The target is a YbaK/aminoacyl-tRNA synthetase-associated domain-containing protein from Micrococcales, possibly a single domain of it.

Target sequence: MPSLEGNLSWAPIAERLDDVAKPVADAVNTVPSARVAIIDPHLADTAAFCDAYDVDPAASANCVVVTGRRGETKTTAAVLVLATDKADINGVVRRHLGARKISFADQSETEVESGMVRGGITPVGLPSDWKLLIDERVVERGEVLVGGGVRGAKIIVDAAELAGLPQAEVLTLAMTEETS

The binder is a 65-residue minibinder with this starting sequence: PSEELRRAQRELKERMRRRIAGMDDFNAARRWGEREVEAHERRFGRDDDEAVSALFLVLFDRFDL

This is the structural model for those sequences.
Amino acid sequence: MPSLEGNLSWAPIAERLDDVAKPVADAVNTVPSARVAIIDPHLADTAAFCDAYDVDPAASANCVVVTGRRGETKTTAAVLVLATDKADINGVVRRHLGARKISFADQSETEVESGMVRGGITPVGLPSDWKLLIDERVVERGEVLVGGGVRGAKIIVDAAELAGLPQAEVLTLAMTEETS
Amino acid sequence: PSEELRRAQRELKERMRRRIAGMDDFNAARRWGEREVEAHERRFGRDDDEAVSALFLVLFDRFDL
């Protein structure tokens, strides 16, 4: 049966600092309960990952990076919702950032700024000047599965530890079927 | 919104869905879609939050975001 841990071998993050992205490893003290599993990097995308390793998609959270703009002001935010939800980017997120326009961030710029790679982008170890917006359903879940900043590792993190970060805000971000 | 606008919004979403389904590069799909939304907004002389939201949904579905 699908689960949070699936059929992977999990170890405390302090034991696997070489297996995650450097900014993730540098942030280890912000997420003391986090656990890391090594995975096949070809299976890093959420659907393939959950299928291959028997992980519950409702336990996985996707971290998408957006850029909001108003005048000459640019705001970058990471938006964390459960993999079974979709974030309301142009509604709730755009308004919360005070942006006139919002887009998914440029992937190359995101990788350079974060020190992370596509398919591994994670809320652990983000640049301090990025906002982190966490959906309430992620916090209600408790522990969630996120990327490791690289394609070869995943992290189980307590969402409460993420919500305690100075750059973090908890909001109702997920779209509902009834609003569309 | 006018009947013409509603029809244009539906046609834009379907065009974006069809074209982006065949694209493997996220940045290329995003940029192409943004240009299509901007052209639509220029055609009707206004910002169109529904068109922008449609692009986000198309990208979410194609790239499993």

The site centers on the target strand from R100 to F104, which has basic residues at one end and an aromatic ring at the other. Target D106, Q107 and S108 follow the strand, and a second stretch supplies K86, I89, N90 and R94. The binder meets this surface with its second and third helices and adjoining loops.

All structures and shifts in binding described here are computed predictions, and none has been checked by experiment. Each trial is compared with the parent, meaning the best design up to that point.

## Trial 1: F26W

Binder F26, in helix 2, rests against target F104. As a result of F26W, predicted affinity decreases, and the parent stays. The tryptophan reaches target Q107 and R118 as well as F104, but binder N27 loses its hydrogen bonds to target D106 and the Q107 backbone. The larger ring may gain its contacts by disturbing its neighbor.

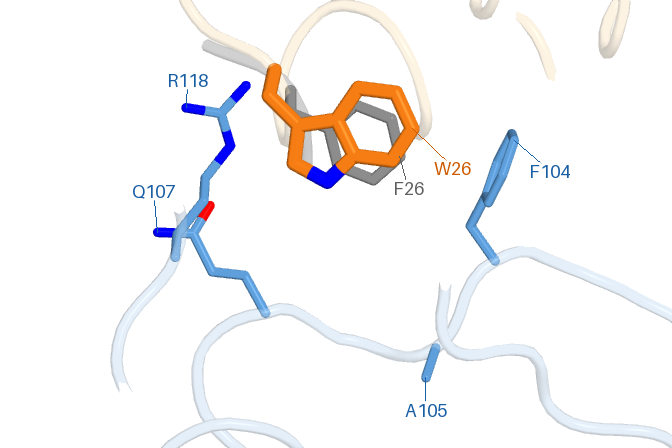
F26W, with the old side chain in gray, the new one in orange, and target F104, A105, Q107 and R118 in blue. In every panel, a dashed line is a polar contact in that particular model; a bond that most other predictions lack is treated as absent in the text.

## Trial 2: S53T and D64L

Binder S53, in helix 3, grazes target N90, while D64, in the tail, hydrogen-bonds to the backbone of target A47. The computed verdict on the pair is destabilizing for binding, so neither is kept. T53 only brushes target N90 and M175, and L64 finds no lasting partner. Losing a hydrogen bond without gaining real packing is a plausible cause, though the two effects cannot be separated.

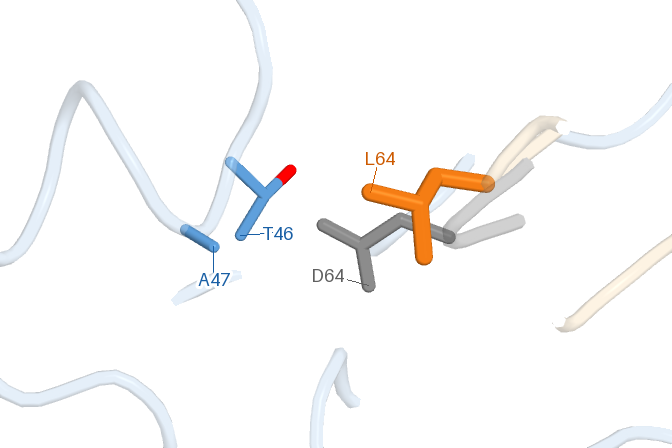
D64L beside target T46 and A47.

## Trial 3: R30H and R31N

Both arginines sit in binder helix 2 and form salt bridges with target D106, and R30 also lies against target F104. The expectation is that R30H with R31N leaves binding about unchanged, and the parent stands. H30 packs against target S103 and F104, N31 makes no steady contact, and binder N27 loses its hydrogen bonds. The contacts do not explain why so many polar losses cost so little.

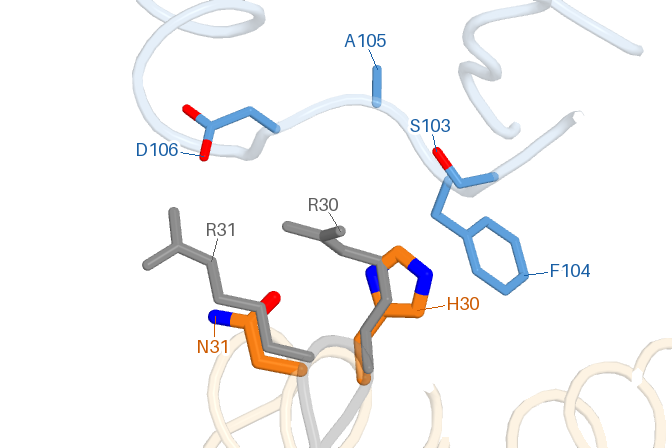
R30H and R31N with target S103, F104, A105 and D106.

## Trial 4: R30N

This change replaces only binder R30, the partner of target F104 and D106. With R30N, predicted affinity holds, and the change is not adopted. The asparagine still touches F104 but gives up the salt bridge, while binder D49 gains a backbone hydrogen bond to target N90. Together with trial 3, this suggests that the salt bridge from position 30 is dispensable.

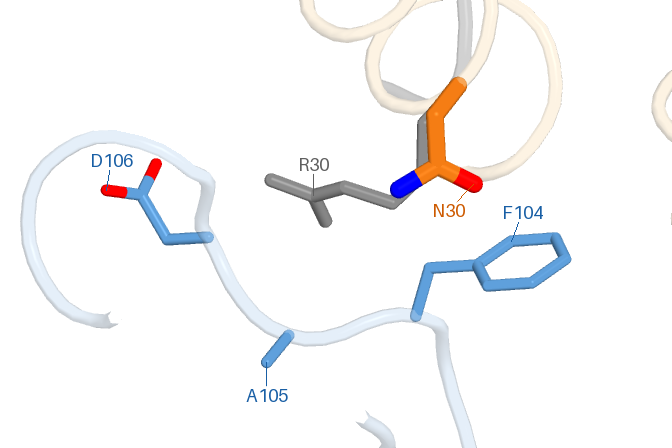
R30N near target F104, A105 and D106.

## Trial 5: F56W and F63E

Binder F56, in helix 3, nestles among target I89, N90, I102, S103 and F104, whereas F63, later in that helix, just reaches target R118. The modelled verdict is strongly destabilizing for binding, and both changes are dropped. The variant cannot be placed reliably on the target, so its contacts are unknown. Tryptophan may be too bulky for the space that phenylalanine fills, but the new charge at 63 could also contribute.

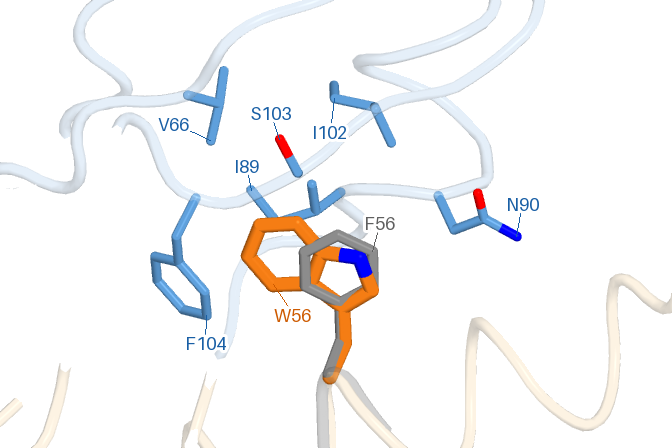
F56W among target V66, I89, N90, I102, S103 and F104.

## Trial 6: N27L and L59R

Binder N27, in helix 2, touches target Q107 and hydrogen-bonds to its backbone and to D106. Binder L59, in helix 3, leans on target F104. The prediction is that N27L with L59R greatly weakens binding, so the parent is retained. No trustworthy bound arrangement emerges. Either change could be responsible, since a leucine side chain cannot form hydrogen bonds and arginine brings charge to a nonpolar contact.

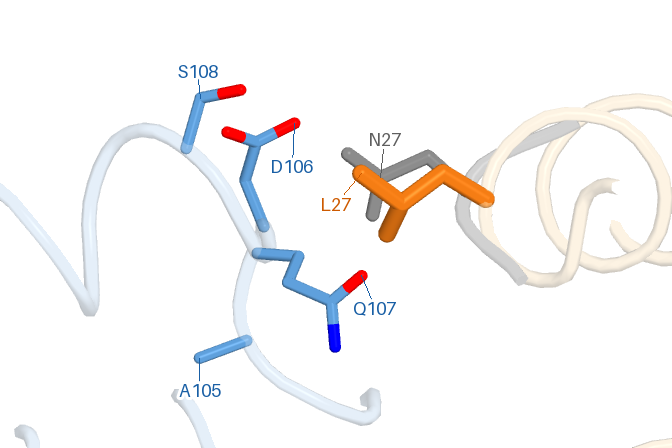
N27L, laid onto the parent's pose, with target A105, D106, Q107 and S108.

## Trial 7: N27D

Binder N27, with its hydrogen bonds to target D106 and Q107, becomes an acid of nearly the same shape. As a result of N27D, predicted affinity increases, and this variant becomes the parent. D27 packs against target D106 and Q107 and hydrogen-bonds to the backbones of Q107 and S108. Binder R30 also gains a hydrogen bond to the target F104 backbone.

Target Q107 and S108 begin a helix, where exposed backbone NH groups generally suit a carboxylate. That pairing probably outweighs the repulsion from nearby D106.

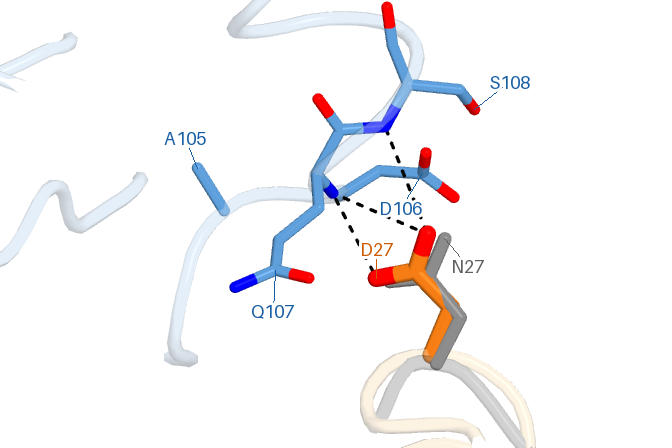
N27D with target A105, D106, Q107 and S108.

## Trial 8: S53D and F60M

In binder helix 3, S53 makes glancing contact with target N90, and F60 lies across target K86, A87, I89 and F104. The computed verdict is stabilizing for binding, and both changes pass into the parent. D53 hydrogen-bonds to N90, while M60 keeps only the K86 and F104 contacts. Binder L65 loses a backbone hydrogen bond to target N62. The gain may come from the new bond to N90, an easier fit for flexible methionine, or both.

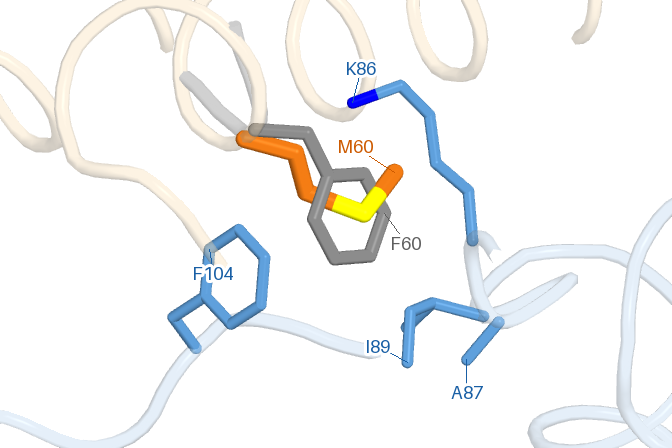
F60M against target K86, A87, I89 and F104.

## Trial 9: D53A and D61I

Binder D53 hydrogen-bonds to target N90, and D61, also in helix 3, forms a salt bridge with target K86. Replacing both is expected to leave binding much the same, so the aspartates stay. Neither new side chain engages the target steadily. Binder L57 loses touch with target M175, and the binder L65 backbone gains a hydrogen bond to K86. Neither acid seems essential, although that new bond may hide some cost.

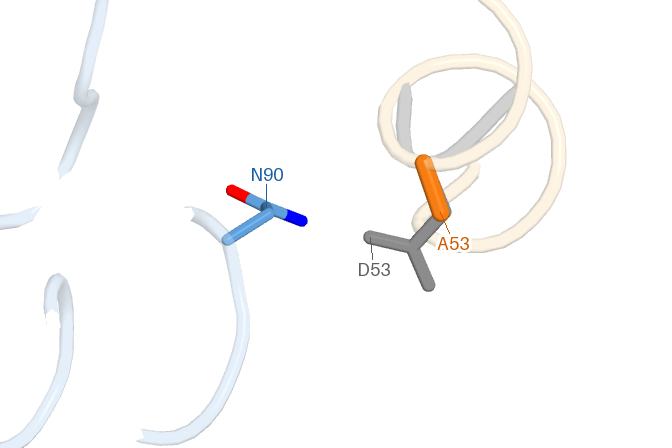
D53A opposite target N90.

## Trial 10: R30E and F56I

Binder R30 pairs with target D106, touches F104 and hydrogen-bonds to its backbone. Binder F56 spans the gap from target I89 and N90 to the strand. With R30E and F56I, predicted affinity falls sharply, and both are discarded.

E30 keeps the F104 contacts, but neither it nor binder R31 now bridges to D106. I56 retains target I89, N90 and F104 but misses I102 and S103. Since trial 3 tolerates losing both salt bridges, likelier causes are poorer filling at 56, another negative charge near D106, or the two together.

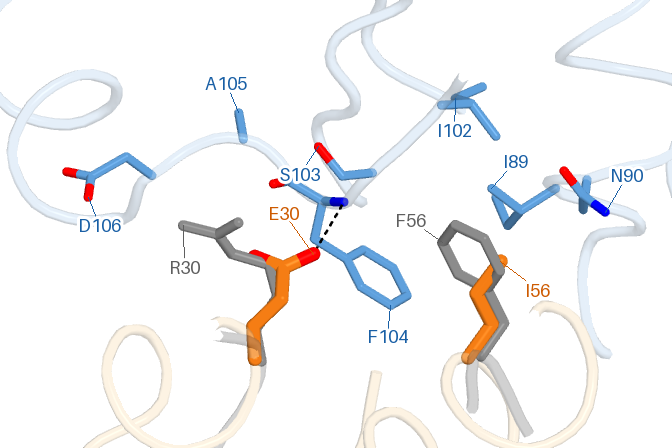
F56I and R30E with target I89, N90, I102, S103, F104, A105 and D106.

## Trial 11: F56L and M60Q

Binder F56 contacts target I89, N90 and I102 through F104, and M60, a turn away, touches target K86 and F104. The modelled verdict is destabilizing for binding, and the parent is unchanged. Like isoleucine, leucine falls short of I102 and S103. Q60 keeps only F104, and binder L57 parts from target M175. Thinner packing along helix 3 is the likely cost, with each change's share unknown.

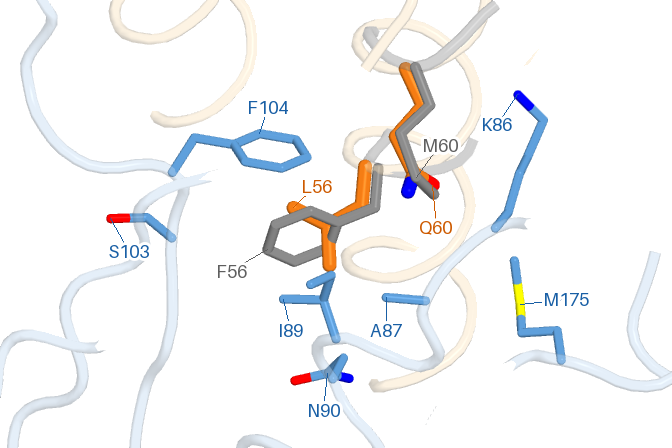
F56L and M60Q with target K86, A87, I89, N90, S103, F104 and M175.

## Trial 12: E34H and L65Y

Binder E34, in helix 2, hydrogen-bonds to target S103, and the terminal L65 sits against target V64 and F104. The prediction is that E34H with L65Y weakens binding, so neither goes forward. H34 touches S103 without the hydrogen bond, Y65 keeps the leucine's partners, and binder R30 adds packing against target D106. The lost bond or the tyrosine's extra bulk may account for the decline.

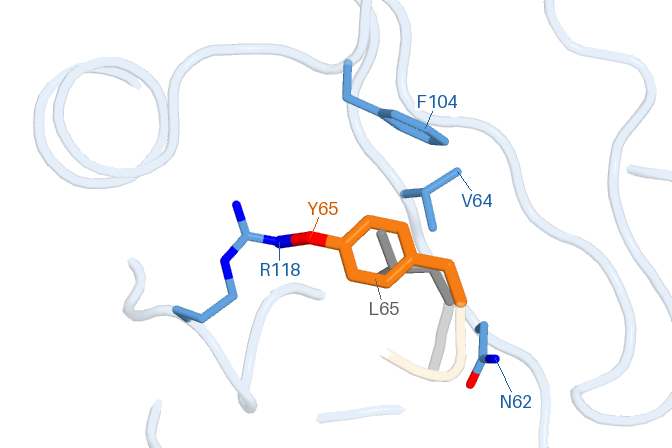
L65Y near target N62, V64, F104 and R118.

## Trial 13: D64G

This change removes the side chain of binder D64, which hydrogen-bonds to the target A47 backbone. After D64G, computed affinity holds, and the parent is kept. The glycine only skims target N62. The A47 bond therefore looks expendable, so its loss alone is unlikely to explain trial 2.

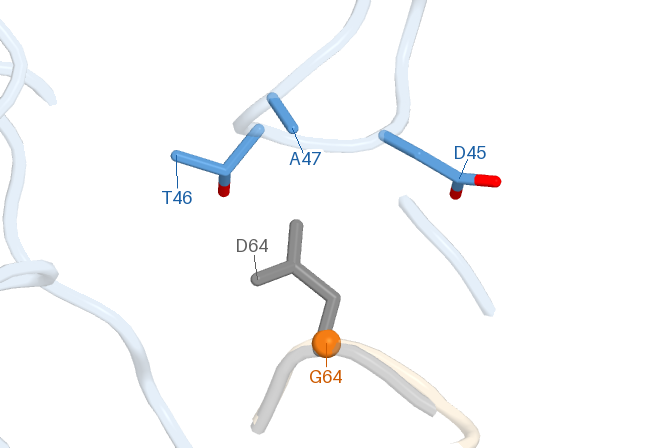
D64G beside target D45, T46 and A47.

## Trial 14: F26L and D64G

In the parent, binder F26 touches target F104 and Q107, and D64 still bonds to the target A47 backbone. The predicted verdict on F26L with D64G is stabilizing for binding, making this the new parent. L26 contacts only Q107, and the G64 backbone now hydrogen-bonds to target N62.

Because D64G alone is neutral, the gain appears to need F26L, by itself or in concert with the glycine. A smaller residue at 26 may let the binder settle more comfortably, which would also fit the result for tryptophan.

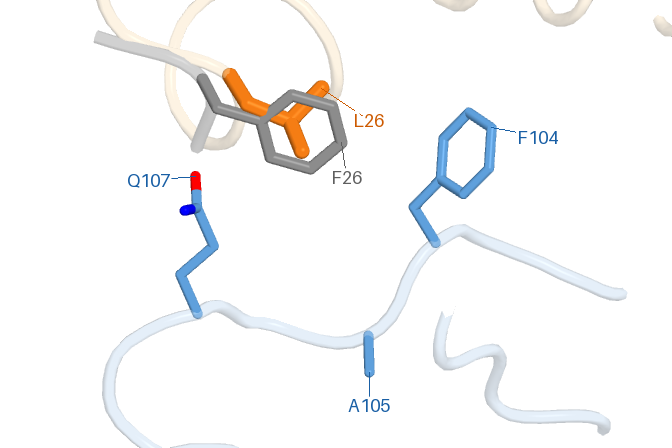
F26L with target F104, A105 and Q107.

## Trial 15: L59E

Binder L59 makes a nonpolar contact with the ring of target F104. L59E is expected to weaken binding severely, and leucine stays. The variant has no dependable bound structure from which to read contacts. Burying a carboxylate against an aromatic ring probably strips away its water without supplying a partner. Intolerance of charge here would also fit trial 6, although L59R is not isolated there.

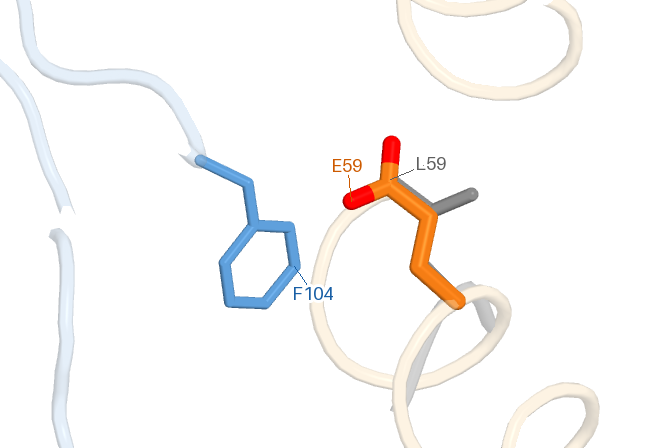
L59E, laid onto the parent's pose, with target F104.

## The final design

The best design overall comes from trial 14: PSEELRRAQRELKERMRRRIAGMDDLDAARRWGEREVEAHERRFGRDDDEAVDALFLVLMDRFGL

It carries F26L, N27D, S53D, F60M and D64G. Its interface is modelled with confidence, and it is predicted to bind far better than the starting design.

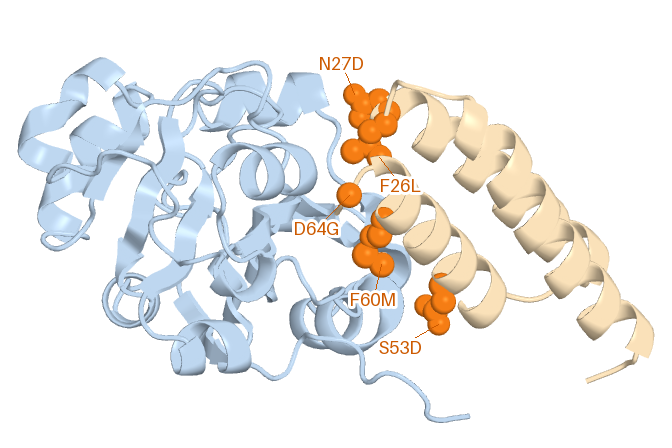
The whole final complex, with the target in pale blue, the binder in pale orange, and side chains that differ from the start as orange spheres.

## What this target wants

The predictions favor a nonpolar core around target F104, built from binder F56, L59, M60 and L65. Phenylalanine appears to be the best size tried at 56, reaching from target I89 to I102 and S103. Every replacement fares worse, though each comes with a second change. Position 59 gives the clearest case for keeping a hydrophobic, uncharged side chain.

At the rim, the predictions favor aspartate at binder 27, facing the backbone of target Q107 and S108, and leucine at 26 together with glycine at 64. Binder D53, adopted alongside M60, and E34 offer hydrogen bonds to target N90 and S103, respectively, but their individual value is unproven. The salt bridges from binder 30, 31 and 61 appear more negotiable.

The things to avoid in the binder are charge at 59, extra bulk at 26, resizing the residue at 56 and, less certainly, an acid at 30.